The target was a probable transcriptional regulator of the MerR family.

Target sequence: MDDDGEGKLLAISEMSDLFGVTLRTLRFYEEKGLINPVRKGARRFYTSRDVGRMRVILQAKKIGLTLVEIRRVIKLVEGGAPRRDQLLELKSICATQQDLLREQHALLQEQVAEVDSVVDSLEKLIAAS

Starting minibinder: GEEEDAEFAAAAREAVREVYLERRGAGLIPVPWTDEDITLVADDLYMTLYQEMDQSGEESSDDLPFDELVAELEDFVAGQNLLALYKQIQRALQ

The two are predicted to dock like this:
């Protein structure tokens, strides 16, 4: 389209198709400053940076990070801090989420066990009726 | 369009505020929230709802009438653990 270095611009429909997201979702992330399409007249065009950011957003949301945490991850990845410091902070963010998910999983496992016990008891009562 | 996006964002904040006030009055939310807290929670739920709609393969959020989308949002917010989300956001802000 334009420059070879930054000339790989996607229209909004191409961005939507690439990531399987609605146009409203793309506008939401733009409004929150997470992606920053260039405007050519009334049209939005997304840069390779926007594509990379969108990959990060979707992966982070998949593991349950909040919008605040997603913003931190993007800033961290794009920042100029030494690689070791970037990896340590990213690990910290993900380790916190890991702990949260493990706690939720343990609570769900307890609930499943309780329901299993109730179903077993009901089966015995039905067989005795 | 952009006008509906702003109206929807405002609807999300109002939906969260209503549920917050109800749960706060019932003693389920131990500390008061600022307007910024409401906005942060609402934005996260807004993002989550859109992602769930995108993944479900049912009607796209772009295809629903605005009033139906707002009703879906209100139902979604009412089912959420707002306190847990608030705590996660606060931890991330530290």

Every structure and binding effect described here was predicted by computer, and none was measured.

## Mutant 1: D62E

We began with D62E, which was level with the starting baseline by the score and was not kept. In a binder loop, Asp62 had hydrogen-bonded to the backbone of target Leu23 and Arg24. The longer glutamate kept only the Arg24 bond and moved its salt bridge from Arg24 to Arg27, apparently an even trade.

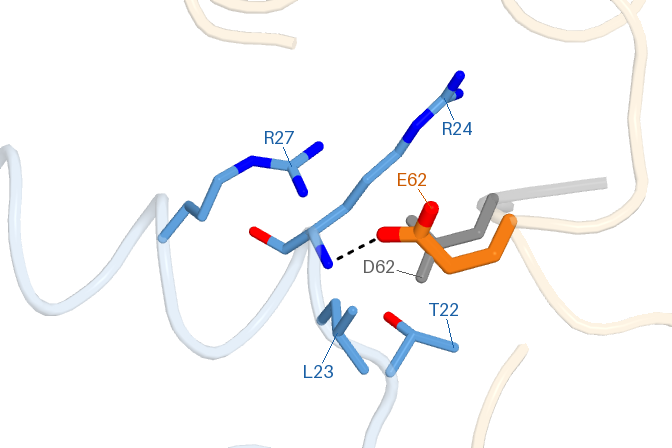
D62E, with the old side chain gray, the new one orange, and target Thr22, Leu23, Arg24 and Arg27 blue. The close-ups each come from a single predicted structure, whose polar contacts are dashed; only those that persist from model to model count as bonds in the text.

## Mutant 2: R23G and G79A

Together, R23G and G79A were far inferior by the score. Neither position, in binder helices 1 and 3, had steadily touched the target, and the mutant could not be placed reliably. Contacts did not explain this, though glycine may have destabilized helix 1.

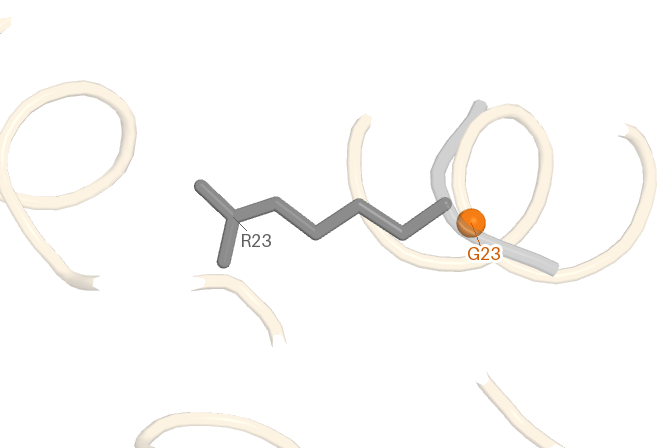
R23G laid onto the baseline's pose, with no target residue close enough to draw.

## Mutant 3: D44P and R91L

Next came D44P with R91L, far inferior to the baseline. In binder helix 2, Asp44 had paired with target Lys61 and hydrogen-bonded to the Leu67 backbone; in helix 4, Arg91 had rested against target Thr96. No dependable complex emerged. Proline plausibly disrupted helix 2, but the edits were not separated.

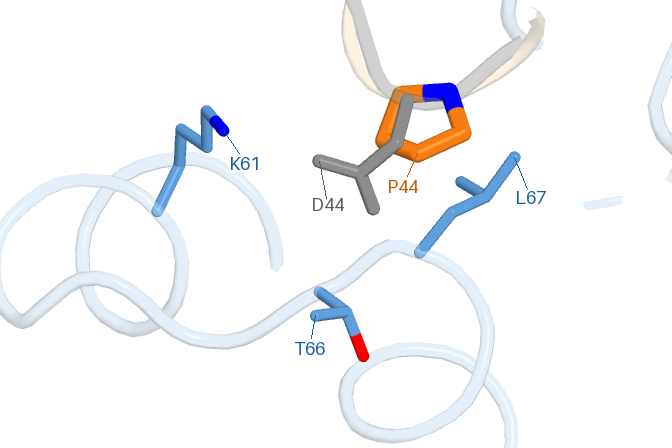
D44P laid onto the baseline's pose, beside target Lys61, Thr66 and Leu67.

## Mutant 4: P32E and Q51F

Combining P32E with Q51F gave a far inferior score. The binder's Pro32 lay in a loop without steady target contact, while Gln51 in helix 2 leaned on target Lys61. The mutant's placement was uncertain, and this pair alone could not tell us which edit hurt.

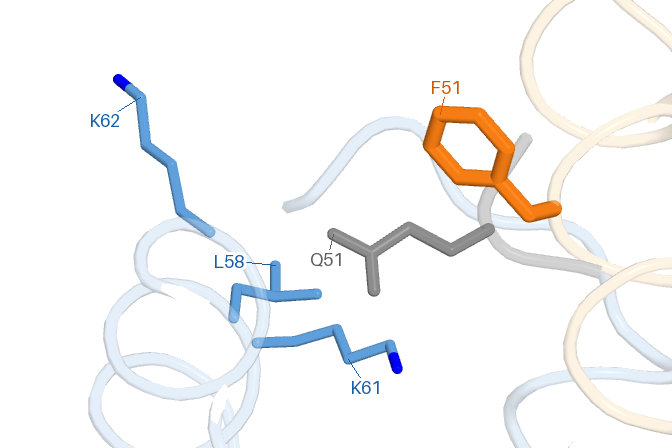
Q51F laid onto the baseline's pose, near target Leu58, Lys61 and Lys62.

## Mutant 5: D5W and D62W

The mutant carrying D5W and D62W was inferior by the score. Both binder aspartates had formed salt bridges with target Arg24, and Asp5, in helix 1, also with Arg27. Bulky, neutral rings may have suited this positive patch poorly, although the new contacts remained unresolved.

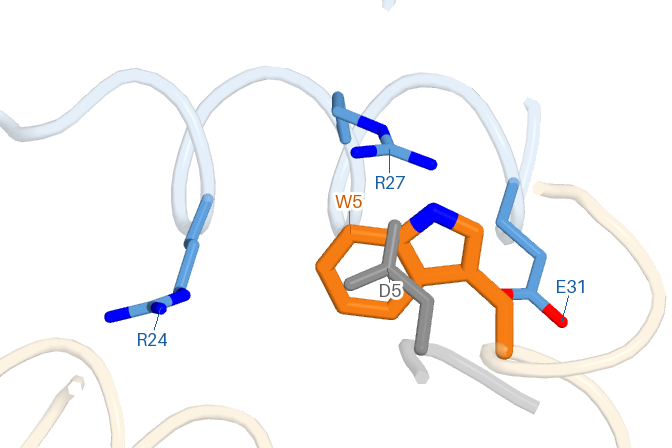
D5W with target Arg24, Arg27 and Glu31.

## Mutant 6: Q51F and L69Y

Paired with L69Y, Q51F was far superior by the score, and both edits entered the baseline. Where the binder's glutamine had met only target Lys61, Phe51 also reached Leu58 and Lys62. Leucine and the hydrocarbon stems of lysines can make a good bed for an aromatic ring. Binder Tyr69, in helix 3, made no steady contact. That pointed toward Phe51 without isolating it, and cast suspicion on P32E in mutant 4.

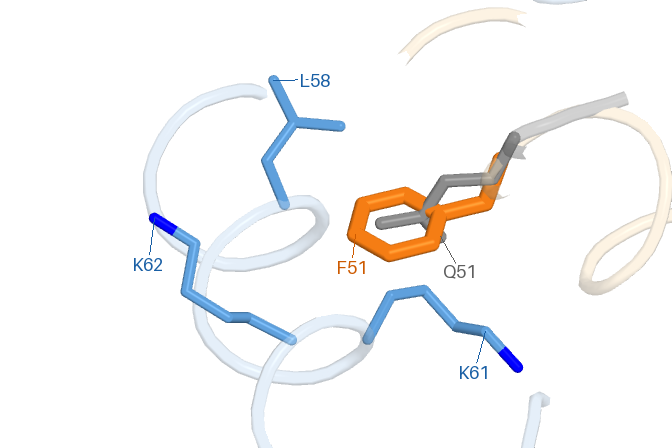
Q51F with target Leu58, Lys61 and Lys62.

## Mutant 7: Y69L and E74K

Y69L with E74K proved superior and became the baseline. The binder's restored Leu69 lay against target Arg24, and its Asp54 regained a hydrogen bond to target Thr22. Position 74, also in helix 3, had no lasting contact before or after. The leucine offered the more visible explanation, but the charge reversal could have contributed.

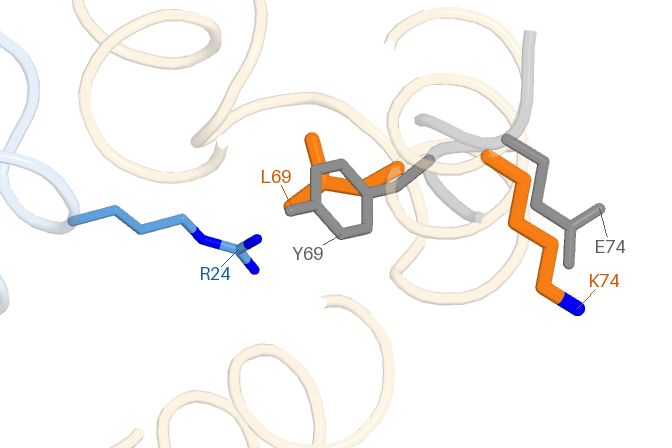
Y69L and E74K with target Arg24.

## Mutant 8: D44H

On its own, D44H was far inferior by the score. Histidine still touched target Thr66 but lost the salt bridge to Lys61 and the hydrogen bond to the Leu67 backbone. The site seemed to want a small, negative hydrogen-bond acceptor, which also fitted the proline result.

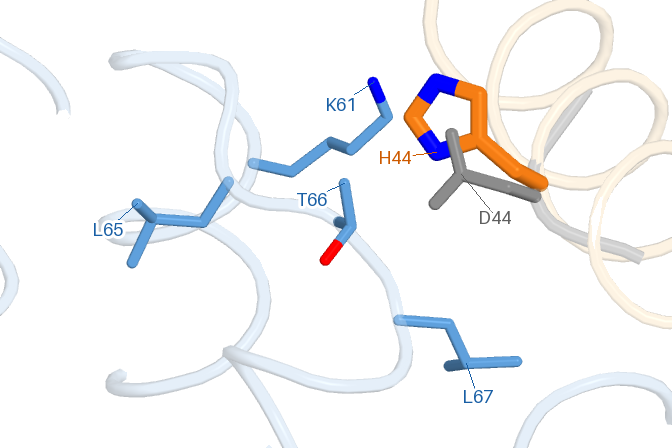
D44H with target Lys61, Leu65, Thr66 and Leu67.

## Mutant 9: F51L

With F51L, the score was far inferior to the baseline's. Leucine kept target Leu58 and Lys61 but no longer reached Lys62, and binder Tyr50 lost touch with target Phe28. Here we had position 51 in isolation: being hydrophobic was apparently insufficient without the ring's breadth.

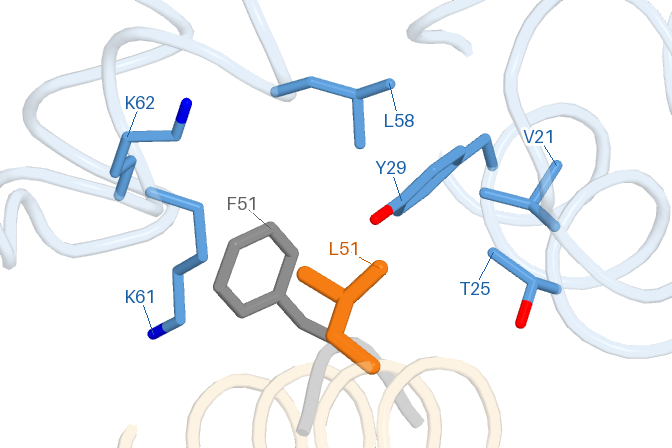
F51L amid target residues including Tyr29, Leu58, Lys61 and Lys62.

## Mutant 10: Y46I

The single edit Y46I was superior by the score and was carried forward. Both tyrosine and isoleucine, in binder helix 2, sat against target Phe28, so the contacts left the gain unexplained. Perhaps the smaller hydrophobic side chain fitted that ring more comfortably.

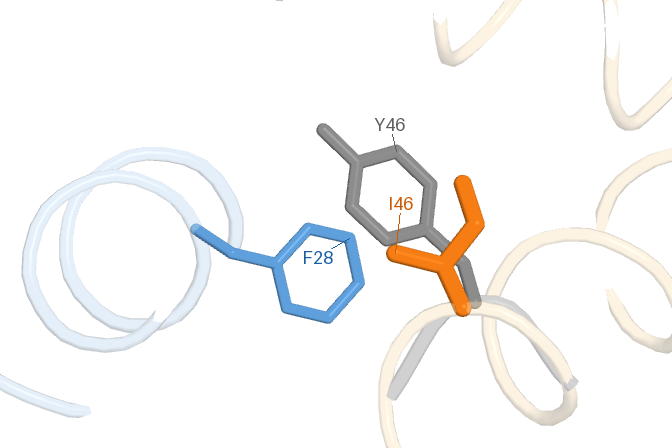
Y46I beside target Phe28.

## Mutant 11: M47A and S61W

M47A plus S61W roughly tied with the baseline, which stayed. From binder helix 2, Met47 had touched target Phe28, Tyr29, Lys61, Leu67 and Ile70; alanine retained only Phe28 and Leu67. In the binder loop, Trp61 replaced hydrogen bonds to target Thr22 and Arg24 with packing. A gain may have offset a loss, or neither mattered much.

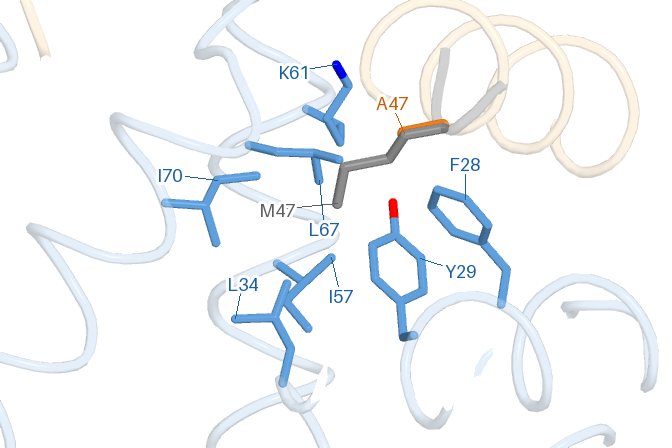
M47A amid target residues including Phe28, Tyr29, Lys61, Leu67 and Ile70.

## Mutant 12: T48Q and Q88K

The score hardly moved with T48Q and Q88K, and neither was retained. In binder helix 2, Gln48 preserved threonine's hydrogen bond to target Lys61. In helix 4, Lys88 kept the bonds to target Gly64 and Gln97 and turned the one to Glu69 into a salt bridge. Both replacements seemed to do the old polar jobs.

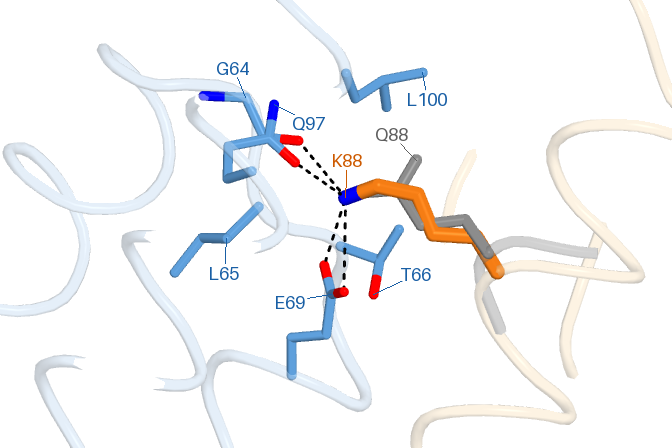
Q88K with target residues including Gly64, Thr66, Glu69, Gln97 and Leu100.

## Mutant 13: E4A and F66W

E4A and F66W were on a par with the baseline and were set aside. Alanine removed a salt bridge from binder helix 1 to target Arg24. In helix 3, Phe66 had only grazed that arginine, and tryptophan found no steady partner. The bridge therefore looked dispensable.

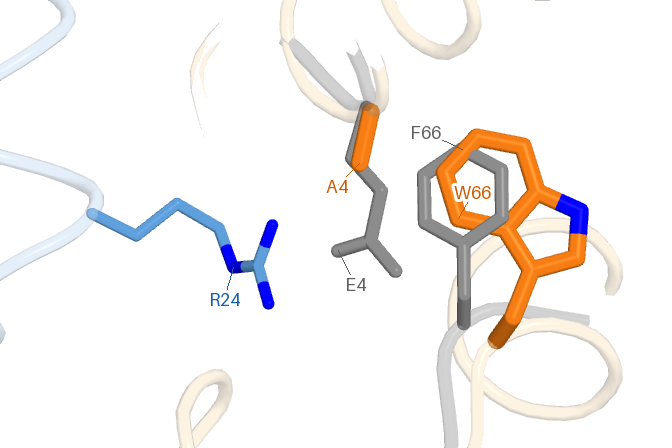
E4A and F66W with target Arg24.

## Mutant 14: I46D and M47W

By the score, I46D with M47W was far inferior. Both original binder residues had covered target Phe28, and the mutant had no trustworthy placement. A charge against that hydrophobic patch, an oversized ring in methionine's niche, or both could have been responsible.

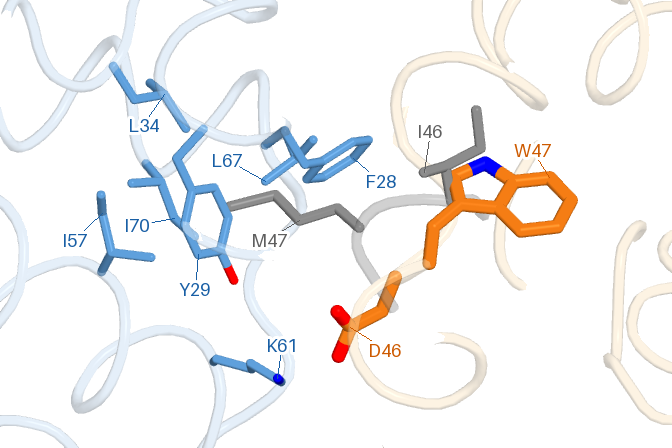
I46D and M47W with target residues including Phe28, Tyr29, Leu67 and Ile70.

## Mutant 15: L40V and D43V

L40V and D43V, both in binder helix 2, scored about even, leaving the baseline unchanged. Val40 lost a glancing contact with target Val68. Val43 gave up aspartate's salt bridge to target Lys32 but touched both Lys32 and Phe28, so hydrophobic contact may have compensated.

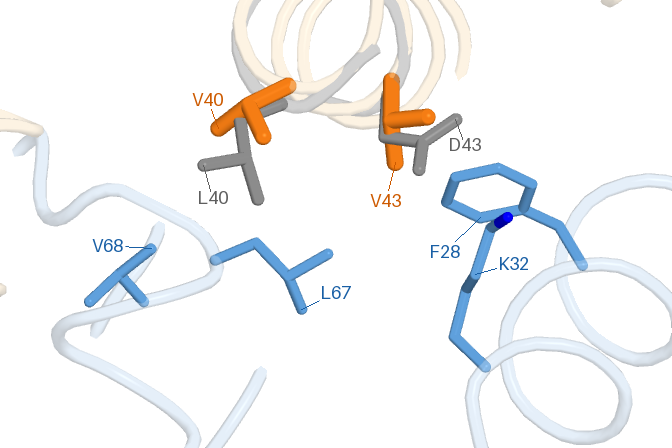
L40V and D43V with target Phe28, Lys32, Leu67 and Val68.

## Mutant 16: Y50L and D62L

Y50L with D62L was comparable by the score and was not adopted. In binder helix 2, Leu50 met target Arg24 and Phe28 as tyrosine had. Binder Leu62 stayed against target Thr22, but the loop lost its hydrogen bonds to Thr22, Leu23 and Arg24, suggesting these were not essential.

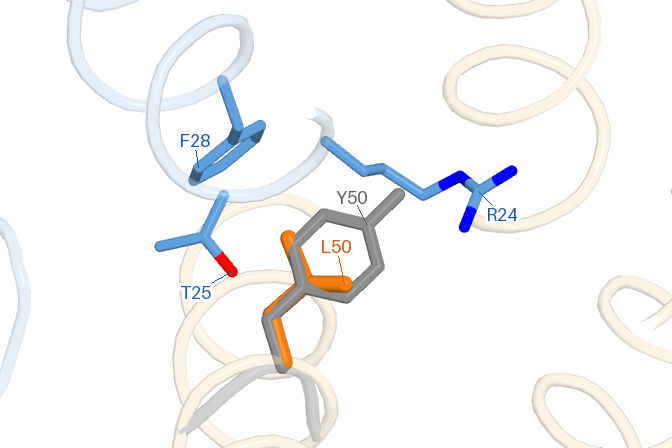
Y50L with target Arg24, Thr25 and Phe28.

## What the predictions favored

The best design was mutant 10, far superior to the start by the score, with a confidently predicted interface. It carried Y46I, Q51F and E74K.

Final sequence: GEEEDAEFAAAAREAVREVYLERRGAGLIPVPWTDEDITLVADDLIMTLYFEMDQSGEESSDDLPFDELVAELKDFVAGQNLLALYKQIQRALQ

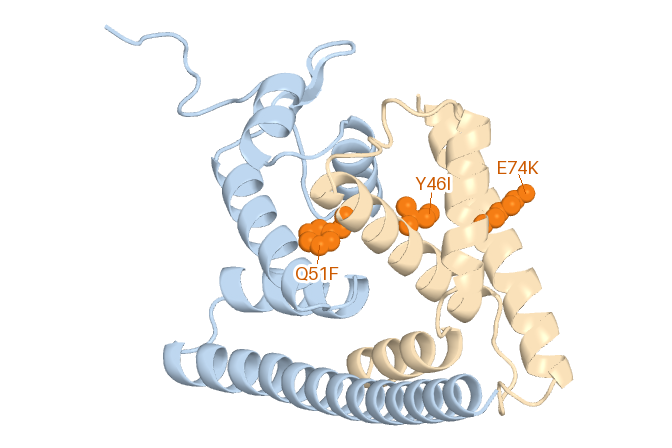
The final complex, with the target pale blue, the binder pale orange, and the Y46I, Q51F and E74K side chains as orange spheres.

So what did this target want? The predictions leaned most on binder helix 2. They favored phenylalanine at 51 against target Leu58, Lys61 and Lys62, aspartate at 44 by the target's Leu67 backbone, and a compact hydrophobic residue at 46 on target Phe28. Binder Met47 filled the neighboring niche, although alanine was tolerated alongside S61W.

Around that core, binder Asp54 hydrogen-bonded to target Thr22 and Thr25, binder Leu69 met target Arg24, and glutamine or lysine at 88 engaged target Glu69. Binder positions 4, 43, 48, 50, 61 and 62 accepted some substitutions, mostly tested in pairs.

The predictions argued most directly against histidine at 44 and leucine at 51. Less certainly, because those edits came paired, they disfavored charge at 46, extra bulk at 47, tryptophans at 5 and 62, replacing the binder's Pro32, and putting proline or glycine into its helices.